Swapping residues in an antibody against a plasmid stabilization protein

The target is a plasmid stabilization protein from Burkholderiales: MSHKVKVLAYAKDDYREIRGYVKRKFGDKVWMTVEADFKKLLLQIADMPLAGFVPEEIEALGLVHYRQRLVGQTRVIYQIKGEEIFVHMFVDTGKDFASVLYDRLMSK

The starting antibody Fv, numbered sequentially along each chain (H: heavy, L: light, target residues unprefixed): VH: QVQLVQSGAEVKKPGASVKVSCKASGYNFRIHAYHWVRQAPGQGLEWMGRIIPIRSWIKYAPRLQDRVTMTRDTSTSTVYMELSSLRSEDTAVYYCARAHNDSLLYWGQGTTVTVSS VL: DVVMTQSPLSLPVTLGQPASISCKSSQSLQHIDGYNGLNWFQQRPGQSPRRLILWASNRDSGVPDRFSGSGSGTDFTLKISRVEAEDVGVYYCMQSFQKPYTFGQGTRLEIK

Backbone model:
Amino acid sequence: MSHKVKVLAYAKDDYREIRGYVKRKFGDKVWMTVEADFKKLLLQIADMPLAGFVPEEIEALGLVHYRQRLVGQTRVIYQIKGEEIFVHMFVDTGKDFASVLYDRLMSK
Amino acid sequence: QVQLVQSGAEVKKPGASVKVSCKASGYNFRIHAYHWVRQAPGQGLEWMGRIIPIRSWIKYAPRLQDRVTMTRDTSTSTVYMELSSLRSEDTAVYYCARAHNDSLLYWGQGTTVTVSS
Amino acid sequence: DVVMTQSPLSLPVTLGQPASISCKSSQSLQHIDGYNGLNWFQQRPGQSPRRLILWASNRDSGVPDRFSGSGSGTDFTLKISRVEAEDVGVYYCMQSFQKPYTFGQGTRLEIK
Repeated sequence: MSHKVKVLAYAKDDYREIRGYVKRKFGDKVWMTVEADFKKLLLQIADMPLAGFVPEEIEALGLVHYRQRLVGQTRVIYQIKGEEIFVHMFVDTGKDFASVLYDRLMSK
Repeated sequence: QVQLVQSGAEVKKPGASVKVSCKASGYNFRIHAYHWVRQAPGQGLEWMGRIIPIRSWIKYAPRLQDRVTMTRDTSTSTVYMELSSLRSEDTAVYYCARAHNDSLLYWGQGTTVTVSS
Repeated sequence: DVVMTQSPLSLPVTLGQPASISCKSSQSLQHIDGYNGLNWFQQRPGQSPRRLILWASNRDSGVPDRFSGSGSGTDFTLKISRVEAEDVGVYYCMQSFQKPYTFGQGTRLEIK
């Protein structure tokens, strides 16, 4: 692994919300599978950070060095800064991503 | 709710230009991607290009890049597509669409452009 | 450019019977996360296109569950489990994997 991955506070909040929803709707066994998928993806991001996709919404805001990977219906949005990687958010693919992205990263 | 309302039908002569407008409703006009797609009578769909208003970032279909110009007016939440040096083959319905997940989710009603002598 | 090939181009179907439309791409549309940049659109007579399916299999909100998409890589299928009168129109696949976006030729679905 060539990069250190740090999950930011807002992203930790997103992750807890997803965990709560999955556990309530589908149970702990399903959550264990979903959690394993997220952990695996974070390792892949650390190993190959440039393999992530740049959606038009990220391009639109000029968010250089930001990329996306997907787990199920969840976007994992991360920023590459040298040898460090910052996970900024976990976002459902059904949401208006441009608006969510702008509200989280630009309007503060 | 997202609505895209396009300008009305146009009749043009060969060699002229046409400029079609697409007014977006809803929040955050500037930060979404707007695509243009055309459909000749009885034919399939052809992607023409895309503009992202906040930075006026544009990508044109290579086949049309010499004749198509896309612009925007943020004060009216409107994107424009201009096609120059019109030919009869440019007769089509021209659609705008707002992207979601890099795909074309919201569509305008279409603008018929007829190019005839 | 990615070439998209649909079959059949004309699909007469008896009301209530299933329909199946094939779409093939000249290159893989699959992203590293296993999702495919393949979309299905319906165009009813006289209307704008309407997206039915995102990423080969994700049905949009408001699209009836009789519509389903499947496939990966270069081979994709749209199925309608029981055709209704309102399903008449032309169906297009479109790749959104790379620009320029390209469409299949369209499949005209008609009630026979």

However plausible, all structures and binding effects here are computed predictions, not measurements.

Q: Is the design with H:H100→Y and H:D102→I predicted to improve on the start?

A: No, it is a large step backward. In the starting CDR-H3, H:H100 touches G94 and hydrogen-bonds to the K95 backbone, while H:D102 rests against F53 and E56 and bonds to the E56 backbone. The variant has no reliable pose, so its contacts cannot explain the loss. The start remains the working design.

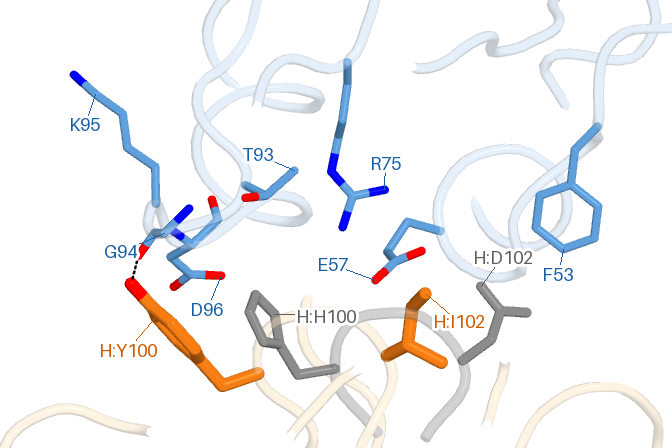
H:H100→Y and H:D102→I near F53, G94 and K95, with old side chains gray, new ones orange and target residues blue. Here and below, any dashes link polar atoms that lie close in one sampled model; some don't hold up in repeat predictions, and the text doesn't count them.

Q: Do H:D102→L and L:W55→L impair predicted binding?

A: Yes, severely, and neither is kept. L:W55 in CDR-L2 lies against L70 and T93, a surface leucine may cover less well. Again no dependable pose emerges. Both designs so far make H:102 hydrophobic, which may suit it poorly, but neither tests that alone.

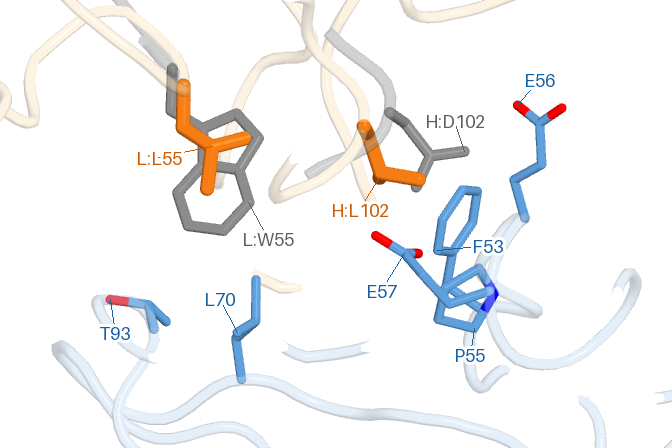
H:D102→L and L:W55→L with F53, E56, L70 and T93.

Q: Are H:R30→I and H:D102→E together positive, negative or null for predicted affinity?

A: Positive, and this becomes the working design. H:R30 in CDR-H1 only grazes Y102, and isoleucine makes no lasting contact. H:E102 keeps F53 and the E56 backbone bond, still near the like charges of E56 and E57. Elsewhere, L:N58 bonds to Q73 and L:H31 leaves F53. Glutamate's extra reach may place its charge more comfortably, though either swap could be responsible.

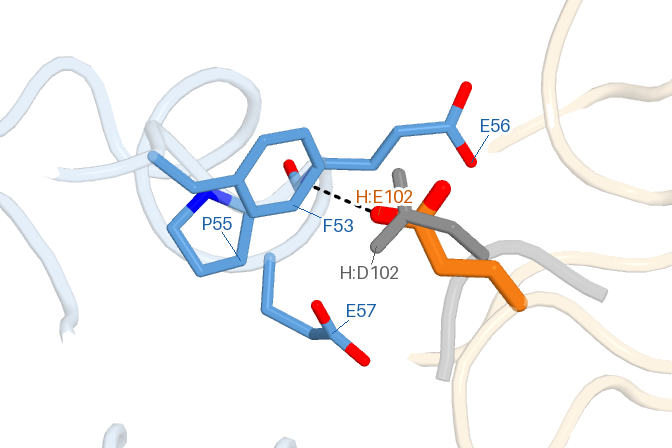
H:D102→E beside F53, E56 and E57.

Q: Are H:R98→G and L:D33→I expected to make the antibody stickier to the target?

A: No, less sticky, so both are dropped. Glycine removes the CDR-H3 salt bridge to D96. In CDR-L1, isoleucine still touches R69 but loses aspartate's salt bridge to it and hydrogen bond to the L70 backbone. Losing two charge pairs is a likely cause.

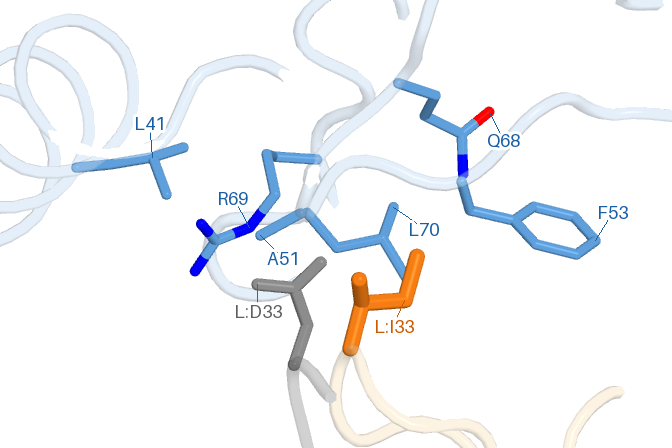
L:D33→I next to R69 and L70.

Q: Is the design with H:I52→V and L:Y35→R predicted to bind worse?

A: No, about equally. Valine in CDR-H2 still meets A60, and arginine in CDR-L1 keeps tyrosine's contact with L70 while adding F53. Both apparently preserve enough packing, but the working design stays as it is.

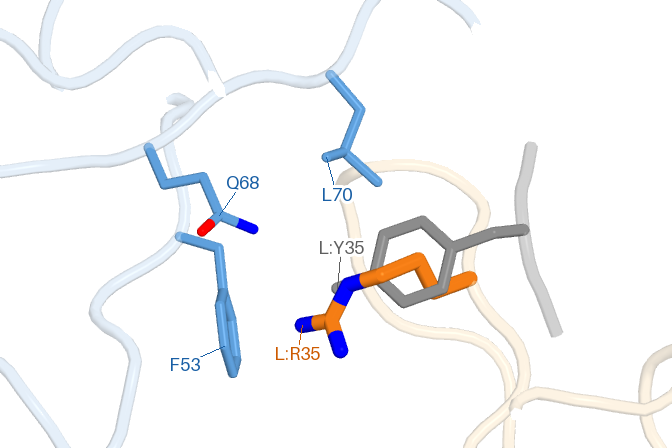
L:Y35→R with F53 and L70.

Q: Predicted gain, loss or no change from L:H31→N?

A: A gain, and the swap is carried forward. This CDR-L1 histidine has no stable contact in the working design, and asparagine merely brushes L70, so direct contacts explain little. The benefit may be indirect: H:I52 now meets E56, while H:E102 sheds its close approach to the E56 charge along with its backbone bond.

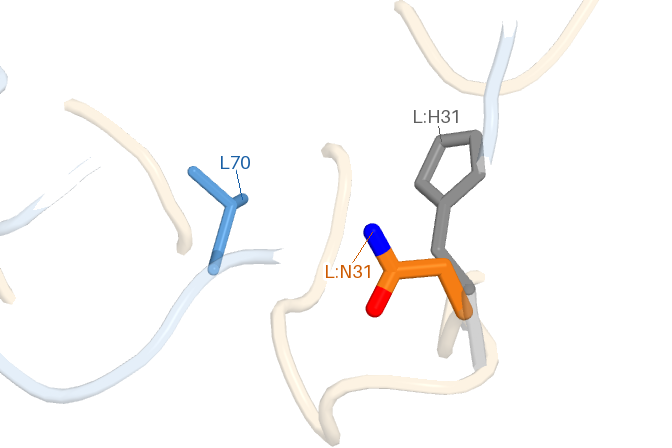
L:H31→N near L70.

Q: Would you expect H:W57→K with L:D33→K to improve on the working design?

A: No, the prediction is a big step backward, and both are discarded. H:W57 in CDR-H2 covers E59 and A60, whereas lysine keeps only A60. L:K33 gives up R69 and L70 for F53. A positive charge in place of R69's acidic partner is plausibly repelled, and the lost ring may add to the cost.

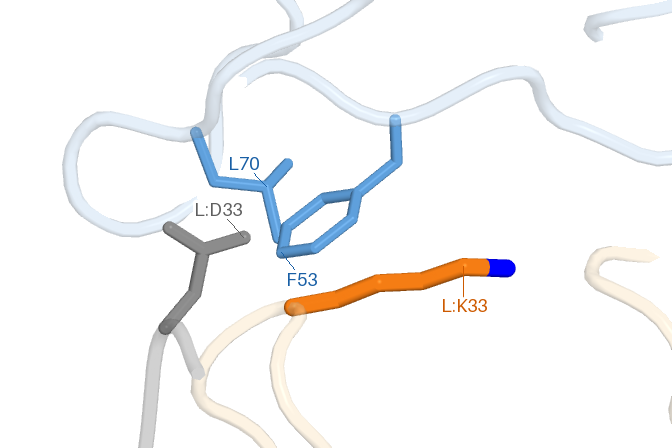
L:D33→K with F53 and L70, the old binder overlaid on the new pose.

Q: Does H:N101→T impair modelled binding?

A: Yes, so asparagine stays. From CDR-H3 it hydrogen-bonds to both R75 and the T93 backbone. Threonine keeps only the R75 bond, probably because its shorter side chain cannot span both partners as an amide can.

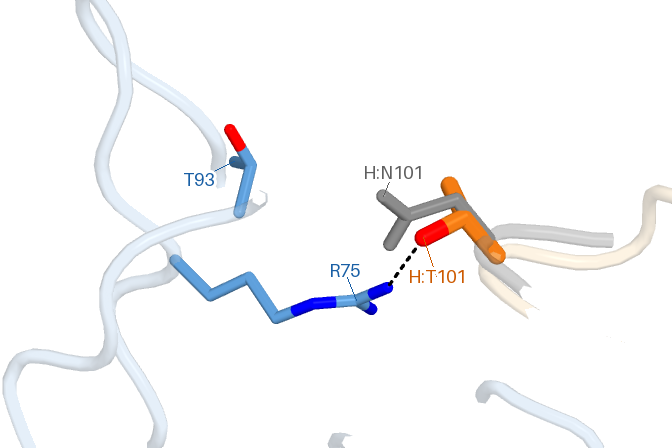
H:N101→T with R75 and T93.

Q: How do H:H32→S and H:R98→F rate for predicted affinity: positive, negative or null?

A: Negative, and neither is adopted. H:H32 in CDR-H1 bonds to D96 and sits against it and A98, while serine scarcely reaches A98. Phenylalanine cannot replace the H:R98 salt bridge. D96 thus loses two polar partners, which new packing from H:Y27 apparently cannot offset.

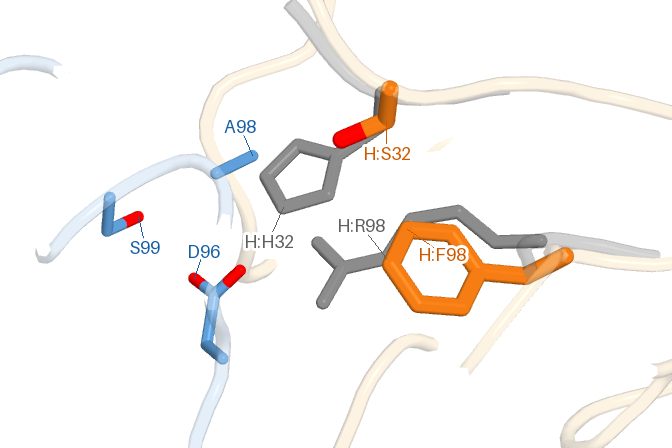
H:H32→S and H:R98→F around D96 and A98.

Q: Do H:N28→D and L:D33→S make the modelled antibody stickier?

A: No, it is predicted to be far less sticky, and the working design stands. Beforehand, H:N28 in CDR-H1 hydrogen-bonds to S99, and L:D33 holds R69 and L70. The variant cannot be placed with confidence. Serine lacks the charge for a salt bridge, but this pair alone cannot show which swap matters.

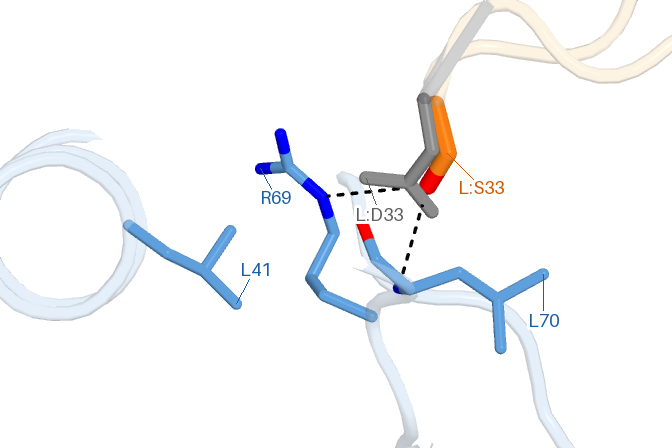
L:D33→S with L41, R69 and L70.

Q: Is the H:H32→Y design expected to bind worse?

A: Yes, much worse, so histidine is retained. Tyrosine keeps the D96 hydrogen bond and the packing against D96 and A98. H:N28 loses S99, and H:E102 returns toward E56, regaining both its backbone bond and the nearby like charge. These shifts do not readily explain so large a drop.

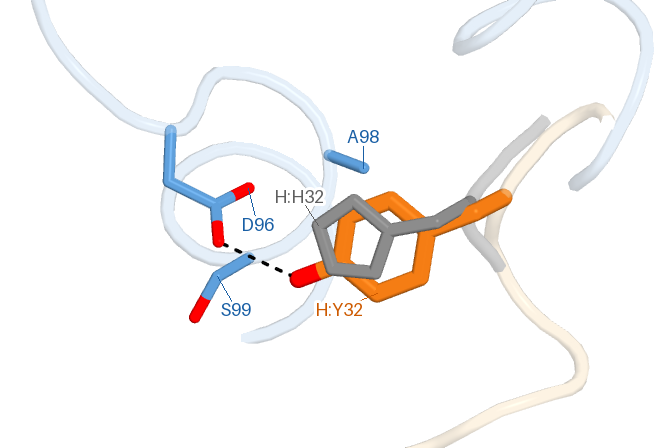
H:H32→Y beside D96, A98 and S99.

Q: Gain, loss or no change in computed binding from H:I31→M?

A: Essentially no change, and isoleucine stays. In CDR-H1 it contacts A98 and Y102, while methionine contacts L61, L101 and Y102. This largely hydrophobic patch seems to accept either side chain.

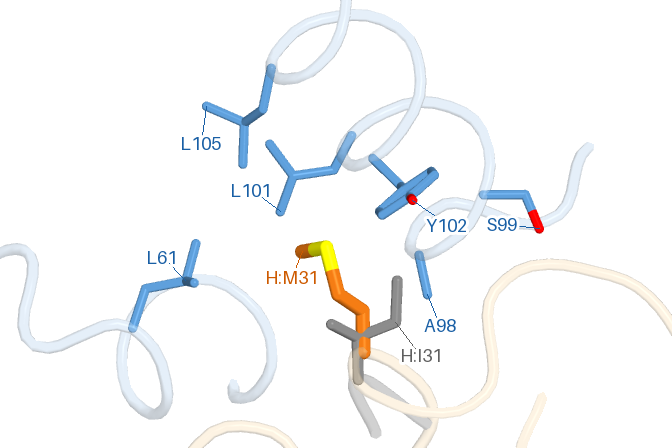
H:I31→M among L61, A98, L101 and Y102.

Q: Is the design with H:W57→Y and L:I32→V predicted to be an improvement?

A: Yes, and it becomes the working design. Tyrosine preserves the packing against E59 and A60 and adds a hydrogen bond to E59. Valine in CDR-L1 keeps A51 and R69. Elsewhere, H:E102 gains a salt bridge to R75 and H:I31 reaches E57. The new polar contacts plausibly help, although neither swap is tested alone.

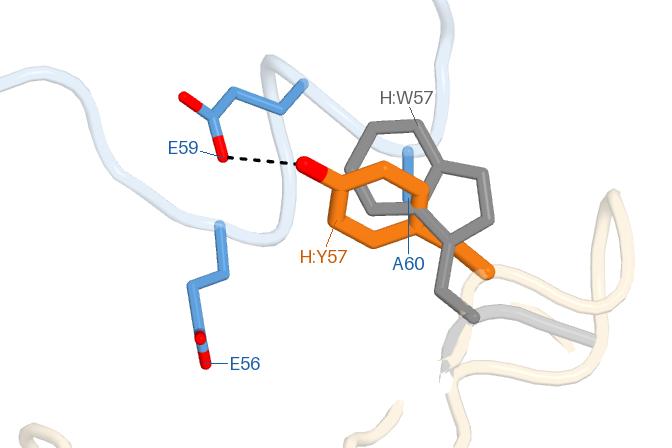
H:W57→Y with E59 and A60.

Q: Does H:I31→F impair predicted binding?

A: Yes, and it is set aside. Isoleucine now touches E57, L61, A98 and Y102, of which phenylalanine keeps only L61 and Y102. Since flexible methionine is tolerated, the rigid ring's shape is a likelier problem than its hydrophobicity.

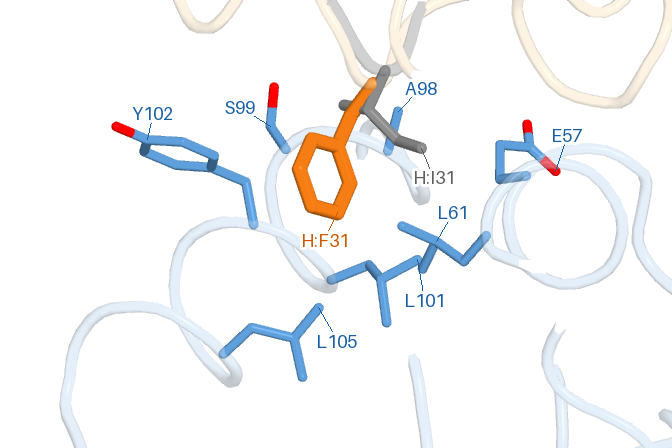
H:I31→F among E57, L61, A98 and Y102.

Q: Positive, negative or null for computed affinity: H:I31→M with L:D33→Y?

A: Strongly negative, so neither is kept. Methionine stays on its patch, trading E57 for L101. Tyrosine touches R69 and bonds to the A51 backbone, but forfeits the R69 salt bridge and the L70 backbone bond. Because H:I31→M alone is neutral in an earlier design, suspicion falls on L:D33→Y.

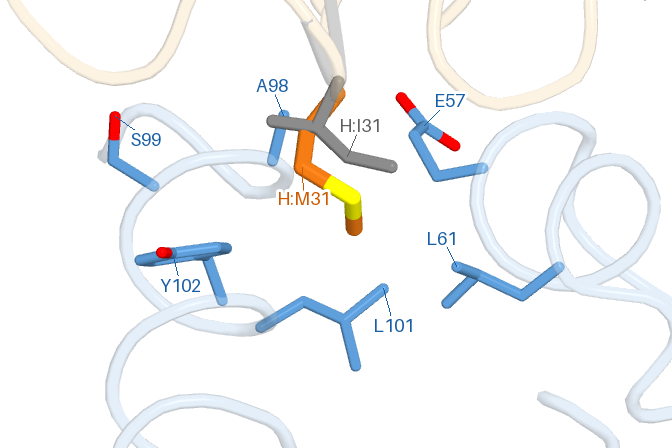
H:I31→M with L61, A98, L101 and Y102.

Q: Is H:N28→D alone predicted to make the antibody stickier?

A: No, about equally sticky, and the working design is unchanged. Aspartate keeps the S99 hydrogen bond and shifts its packing from S99 to Y102, while H:H32 bonds to S99 instead of D96. This tolerance suggests that L:D33→S drives the earlier paired loss, though the background differs.

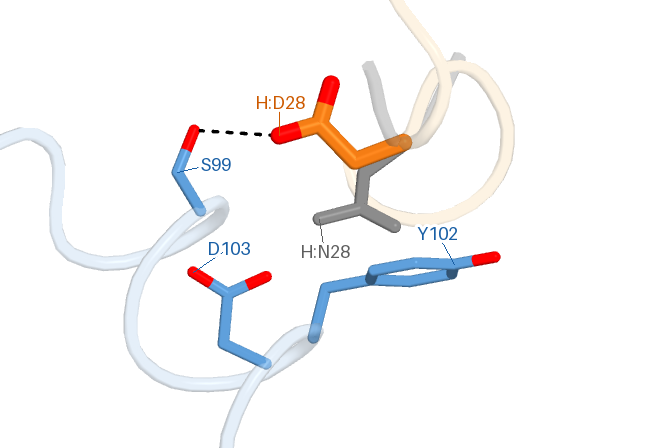
H:N28→D near S99, Y102 and D103.

Q: Is the design with H:Y57→S and L:Y35→R expected to bind worse?

A: Yes, worse, and both swaps are dropped. Serine loses tyrosine's hold on E59 and A60, whereas L:R35 preserves the L70 contact and the G72 backbone bond. Arginine is tolerated in an earlier pair, so the missing H:Y57 side chain is the likelier cause.

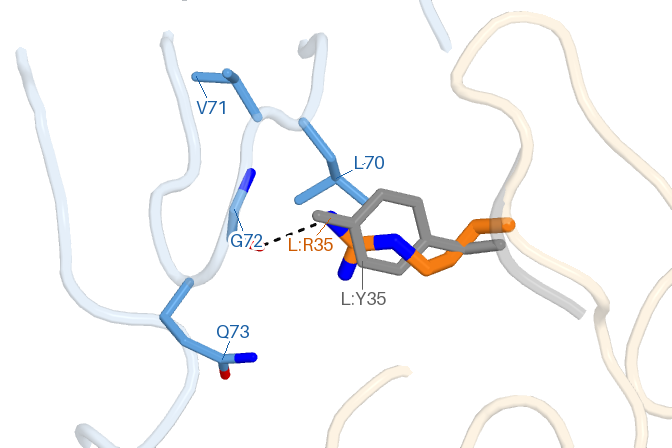
L:Y35→R beside L70 and G72.

The best design overall carries H:R30→I, H:W57→Y, H:D102→E, L:H31→N and L:I32→V. Its interface is confidently modelled, and it is predicted to bind far better than the start.

Its sequence: VH: QVQLVQSGAEVKKPGASVKVSCKASGYNFIIHAYHWVRQAPGQGLEWMGRIIPIRSYIKYAPRLQDRVTMTRDTSTSTVYMELSSLRSEDTAVYYCARAHNESLLYWGQGTTVTVSS VL: DVVMTQSPLSLPVTLGQPASISCKSSQSLQNVDGYNGLNWFQQRPGQSPRRLILWASNRDSGVPDRFSGSGSGTDFTLKISRVEAEDVGVYYCMQSFQKPYTFGQGTRLEIK

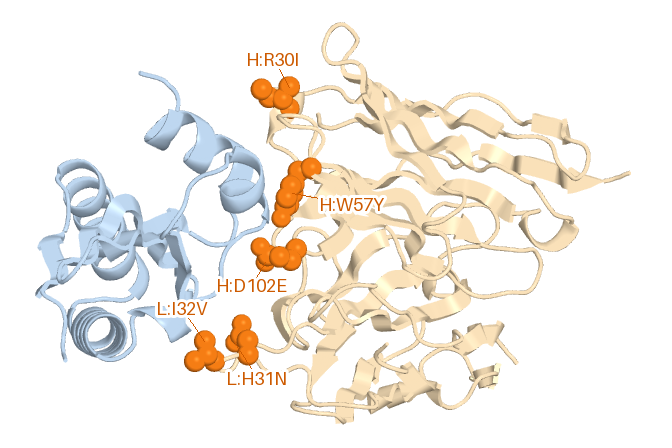
The final complex, with the target pale blue, the antibody pale orange and side chains that differ from the start as orange spheres.

Against this target, the predictions favor matched charges: L:D33 with R69, H:E102 with R75, H:R98 with D96, and H:R50 and L:K99 with E56. They also favor well-fitted hydrogen bonders, namely histidine at H:32 for D96 and asparagine at H:101 for R75 and T93, with H:H100 holding the nearby target backbone.

For packing, they favor isoleucine or methionine at H:31 against L61 and Y102, and tyrosine at H:57 over E59 and A60. L:V32, L:Y35 and L:W55 cover the region around R69 and L70, and at its edge asparagine is preferred to histidine at L:31.

Above all, the predictions argue against replacing L:D33 or H:R98, since every design that does so fares worse, although always with a second swap. They also disfavor tyrosine at H:32, phenylalanine at H:31 and threonine at H:101, and, less certainly, a hydrophobic H:102 or a non-aromatic H:57.